Fitting a nanobody to an Alistipes acetyltransferase

A phenylalanine on one of the target's loops is the landmark of this site: the starting nanobody leans on it with several side chains and hydrogen-bonds to its backbone. The target is a GNAT family acetyltransferase from Alistipes, possibly just one domain of it. All structures and binding outcomes here are computed predictions, not assay results.

Target sequence: MVRQEALPAAEIYVIRDSGNGFAAFAGIGADRLEMLFVAPSARGKGLGRELVEHVAVHCGVRRVDVNEQNAQAAGFYARMGFRIVSRDALDPSGRPYPILHLER

Starting nanobody: QVQLQESGGGLVQAGGSLRLSCAASGSLSSLRADTWYRQAPGKQREWVATMVTNVGASYASSVEGRFTLSRDNAKNTVYLQMNSLKPEDTAVYYCNLQEGSLSYWGQGTQVTVSS

Numbering is sequential along each chain rather than by an antibody scheme. That phenylalanine is the target's F22, contacted by V52, V55 and S58 of the binder's CDR2. Binder T50 rests on target F37, framework W47 covers target A39 and P40, and CDR3 reaches target D91, P92 and R95.

In the first trial, V52I and S101L leave the nanobody a stronger predicted binder. In CDR2, I52 keeps valine's contacts with target F22 and F25 and adds F37. In CDR3, serine only grazes the target's D65, P92 and I99, whereas L101 settles against them and V66. Both replacements plausibly bury more nonpolar surface, though this trial cannot divide the credit. The pair becomes the running best.

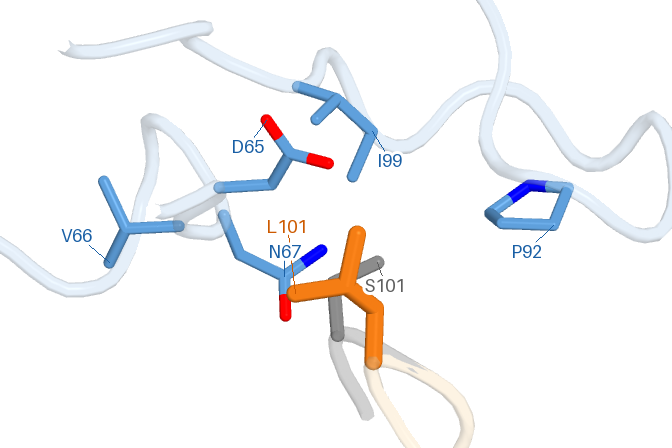
S101L beside target D65, V66, P92 and I99, with the old side chain gray, the new one orange and target residues blue. The close-ups each come from a single predicted structure, whose polar contacts are dashed; a bond that most other predictions lack is treated as absent in the text.

With L102V, the binder may well bind just as before, by prediction. The shorter CDR3 side chain keeps target P92 and S93 but loses D91, a contact that seems dispensable. The running best stands.

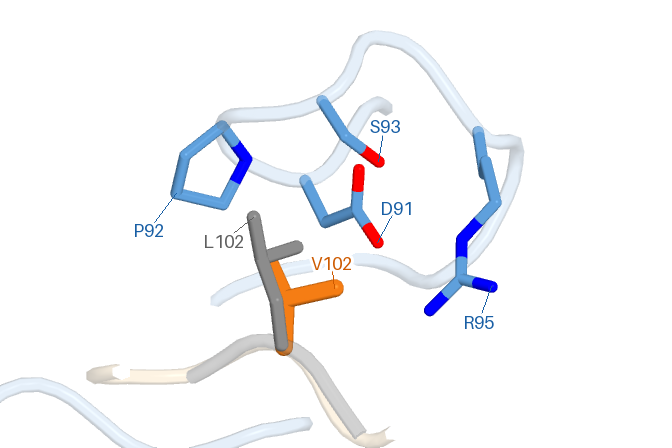
L102V beside target D91, P92, S93 and R95.

Next the binder takes I52V and L101P, and its predicted affinity holds steady. V52 gives up target F37, while P101 loses P92 but retains D65, V66 and I99. Binder Q1 and Y104 pick up target R95, which may offset the losses. Neither replacement is kept.

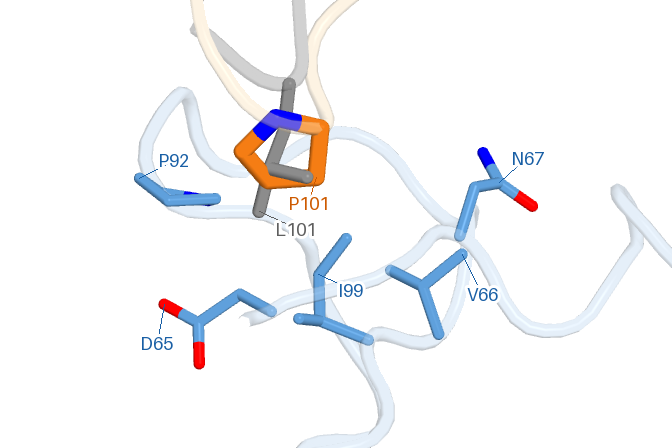
L101P beside target D65, V66, P92 and I99.

Modelling L31E with L102Y suggests much poorer binding. In the running best, L31 of CDR1 lies against target A10 and F25, and L102 against D91, P92 and S93. The variant has no reliable pose, so its contacts cannot say whether the new charge or the bulky ring is responsible. Both are dropped.

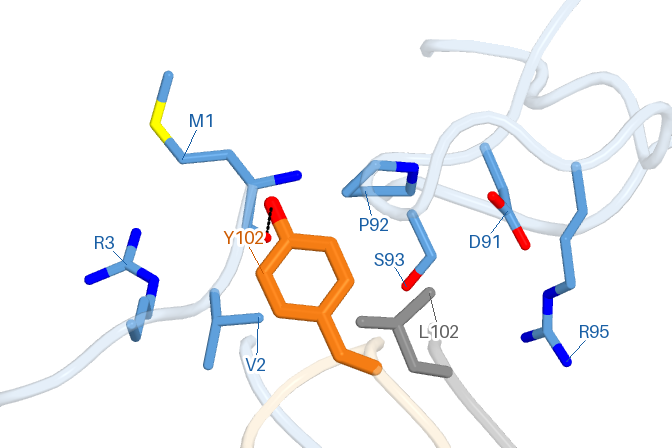
L102Y with target D91, P92, S93 and R95.

If T50L and L102Y are introduced, predicted binding weakens sharply, and again no dependable pose emerges. Binder T50 normally sits against target F22 and F37, where leucine might be too large. Tyrosine at 102 is common to this trial and the previous one, which makes it suspect, but it is not tested alone. The running best stays.

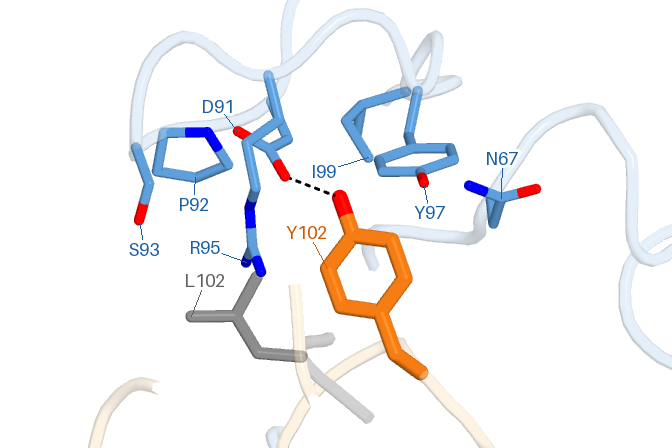
L102Y with target N67, D91, P92 and R95.

A57D and S58I leave a far weaker predicted binder, with no trustworthy placement, and are discarded. In CDR2, A57 only brushes target G21 and F22, but S58 rests on F22 and hydrogen-bonds to its backbone. Isoleucine has no hydroxyl to make that bond, although the aspartate could also contribute.

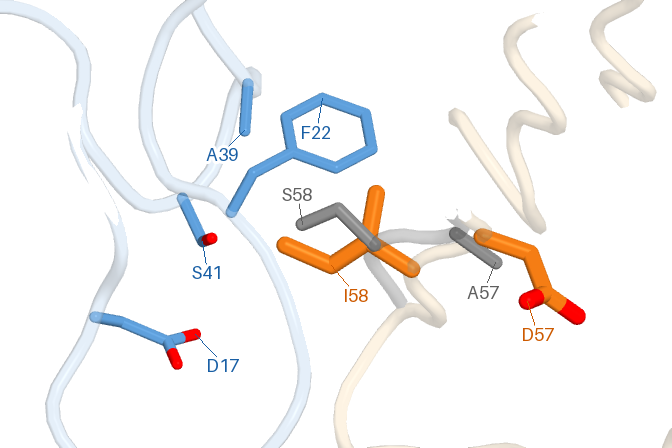
S58I and A57D with target D17, F22, A39 and S41.

With Y59F and L102V, the binder is expected to bind about as avidly as the running best, which remains in place. Binder position 59 hardly reaches target S41 with or without its hydroxyl, and V102 again keeps P92 and S93 while losing D91.

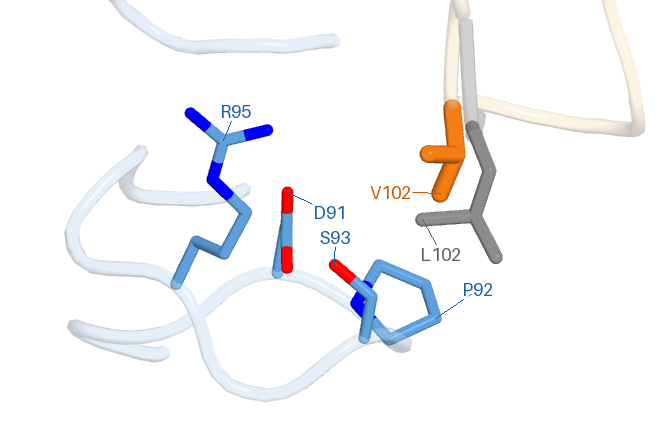
L102V with target D91, P92, S93 and R95.

The binder next receives L31I and Q98F, and its computed affinity falls steeply. L31 contacts target A10 and F25, while Q98 in CDR3 just skims M35. Altered branching or a crowded ring could be the trouble, but with no reliable pose the cause stays open. Neither is carried forward.

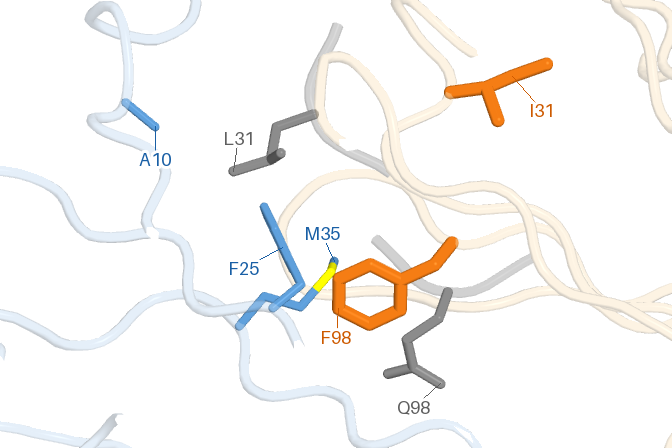
L31I and Q98F laid onto the earlier design's pose, with target A10, F25 and M35.

Modelling I52L suggests unchanged binding. Leucine keeps target F22 and F25 but misses F37, and binder V55 loses I12 and F25. These aromatics apparently tolerate differently shaped aliphatic partners at 52. Isoleucine stays.

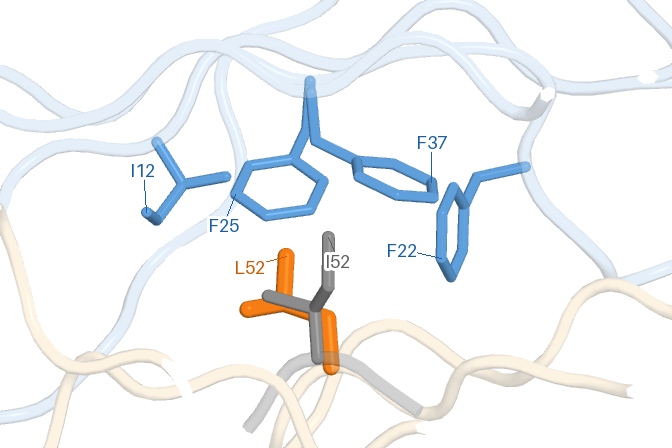
I52L beside target I12, F22, F25 and F37.

If A33W is introduced, binding is predicted to improve. Alanine in CDR1 scarcely reaches target M35, whereas tryptophan spreads across F25, M35 and F37. Its neighbours adjust: binder L31 trades F25 for E34, I52 trades F22 for M35, and V55 loses F25. The large ring probably covers a hydrophobic patch that a methyl group leaves open. This becomes the running best.

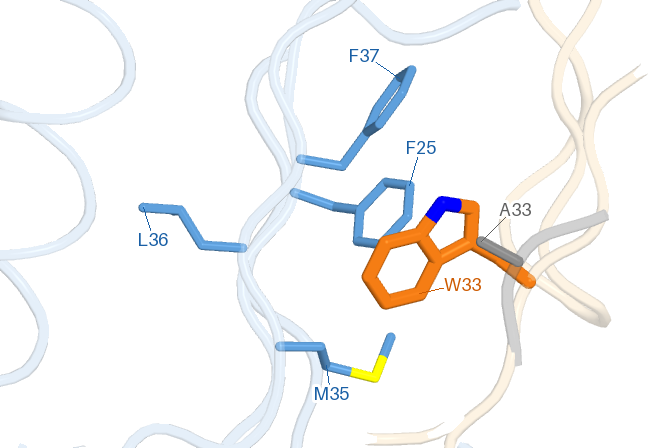
A33W beside target F25, M35, L36 and F37.

L101N leaves a weaker predicted binder. Asparagine forms a hydrogen bond with target D65 but abandons leucine's contacts with V66, P92 and I99, and binder L102 loses S93. Since leucine and proline both reach V66 and I99, the likely lesson is that the polar bond cannot pay for the lost nonpolar contact. Leucine stays.

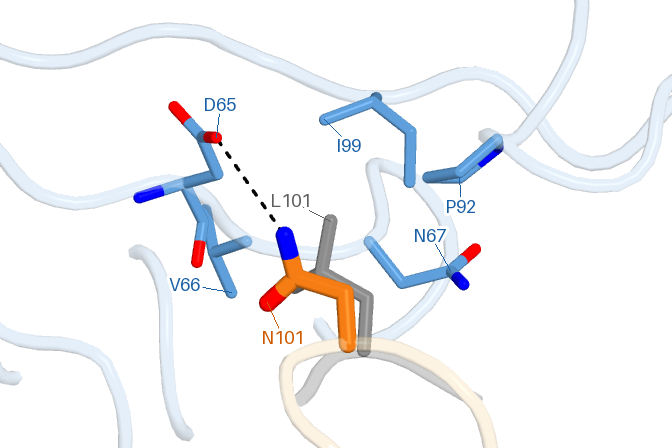
L101N beside target D65, V66, P92 and I99.

With L102V, now alongside W33, predicted binding is again about the same. Valine loses target D91, while the backbone of binder S103 gains a hydrogen bond to R95. The running best is unchanged.

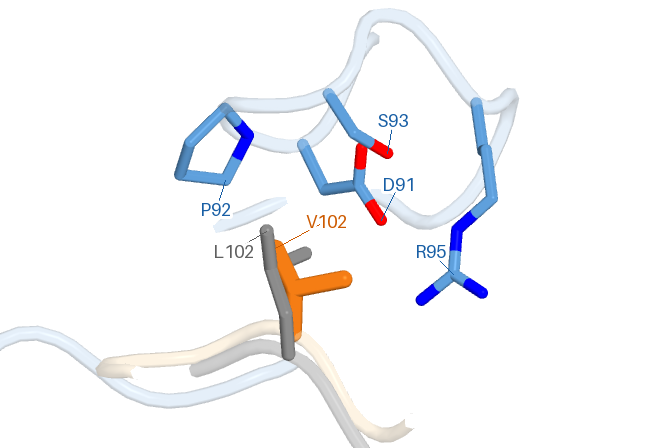
L102V near target D91, P92, S93 and R95.

The binder then takes L31K, and its predicted affinity rises. Leucine contacts target A10, E34 and M35; lysine keeps only E34, but forms a salt bridge with it. With W33 covering the hydrophobic patch, position 31 seems better spent on a complementary charge. That would also fit the earlier result with glutamate, though L102Y confounds it. K31 joins the running best.

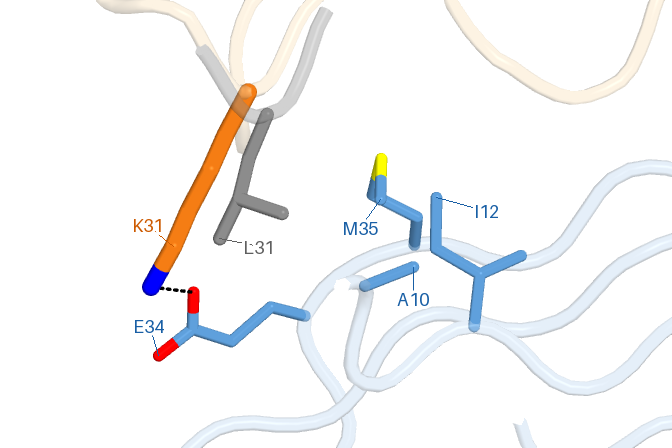
L31K beside target A10, I12, E34 and M35.

Modelling G100I with L102V suggests poorer binding. In CDR3, I100 presses against target E34 and M35, where glycine only grazes E34. Meanwhile V102 loses leucine's contact with S93 and hardly reaches R95. The loop may be gaining at one spot while loosening at another. The pair is dropped.

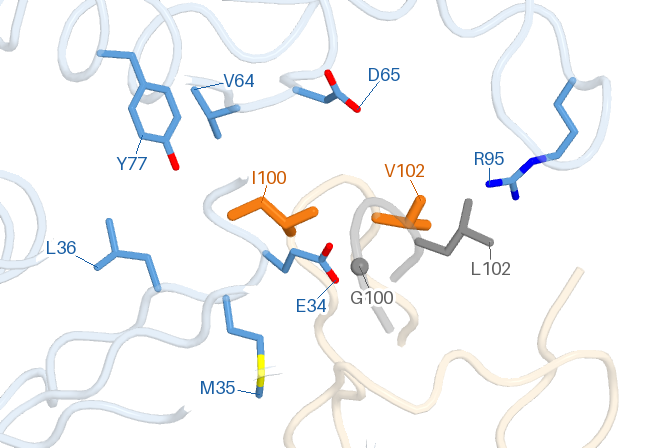
G100I and L102V with target E34, M35, D65 and R95.

If G100I is introduced alone, predicted binding stays about the same. Isoleucine meets target L33 and E34, and binder W33 gains L36, but V55 loses F22 and L102 loses S93. Gains and losses may cancel, so glycine stays. As L102V alone is neutral in earlier backgrounds, the previous decline may come from the combination.

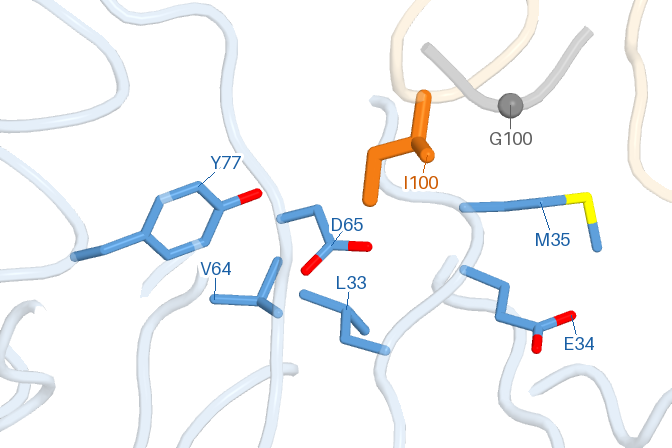
G100I beside target L33, E34, M35 and D65.

S58D and L102K leave a much weaker predicted binder, without a credible pose. Aspartate replaces the serine bonded to the backbone of target F22, and lysine puts a positive charge at a position near target R95. Either could be costly, and neither is kept.

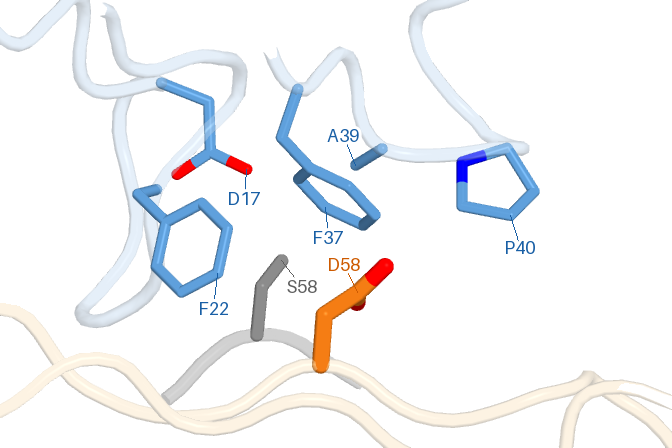
S58D with target D17, F22, F37 and A39.

With N54S, the binder is expected to bind just as before. This CDR2 asparagine has no consistent target contact, and serine's new one with target L7 appears to add little. The running best stands.

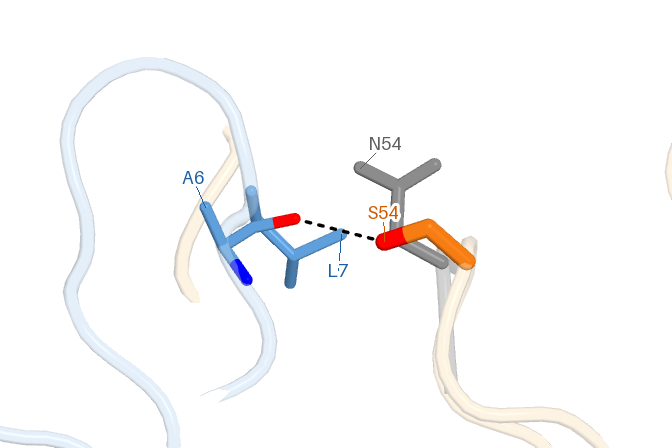
N54S beside target A6 and L7.

The binder is modified with L102M, and its predicted affinity holds steady. Leucine rests on target S93, while methionine only brushes D91, P92, S93 and R95, suggesting again that close packing here matters little. Leucine stays.

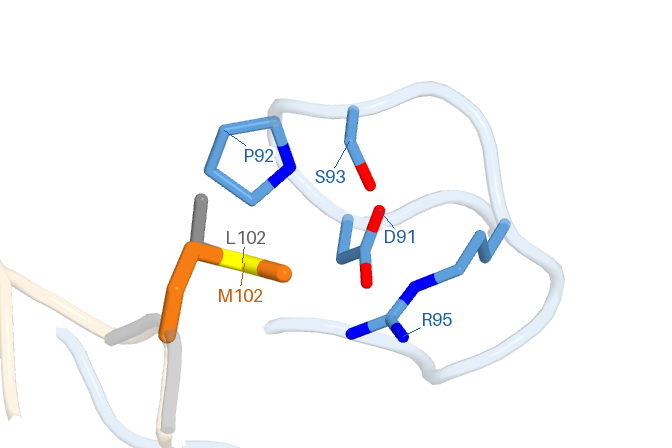
L102M beside target D91, P92, S93 and R95.

The overall best carries L31K, A33W, V52I and S101L. It is predicted to bind far better than the starting nanobody, and its interface is modelled with confidence.

Final nanobody: QVQLQESGGGLVQAGGSLRLSCAASGSLSSKRWDTWYRQAPGKQREWVATMITNVGASYASSVEGRFTLSRDNAKNTVYLQMNSLKPEDTAVYYCNLQEGLLSYWGQGTQVTVSS

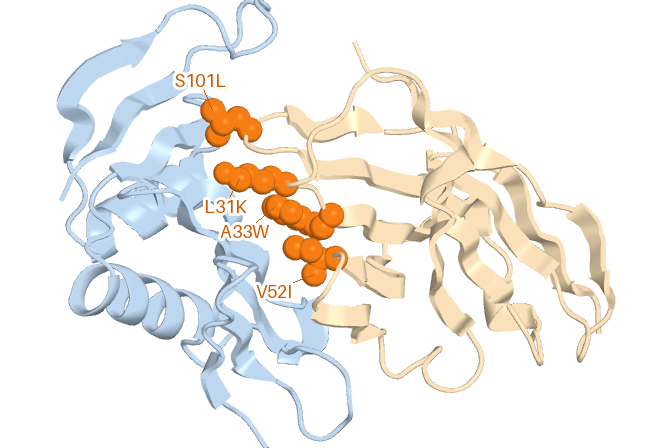
The final complex, with the target pale blue, the binder pale orange and side chains that differ from the start as orange spheres.

The predictions favor a mostly hydrophobic binder surface with one well-placed charge. That means a large aromatic at 33 over target F25 and M35, a medium aliphatic residue at 52 beside it, a nonpolar side chain such as leucine at 101 against V66, P92 and I99, and lysine at 31 facing E34. The final model also retains binder W47 on target A39 and P40, T50 on F22 and F37, V55 on I12, V14 and F22 with a backbone hydrogen bond to R16, and S58 bonded to the backbone of F22.

Binder positions 54 and 59 tolerate the conservative replacements tried, and 102 accepts leucine, valine or methionine. The predictions argue against asparagine at 101 and against combining G100I with L102V. They also advise caution about replacing S58, putting tyrosine or lysine at 102, or using L31E, L31I, T50L, A57D or Q98F, although those large predicted losses all come from paired replacements and cannot be pinned on any single one.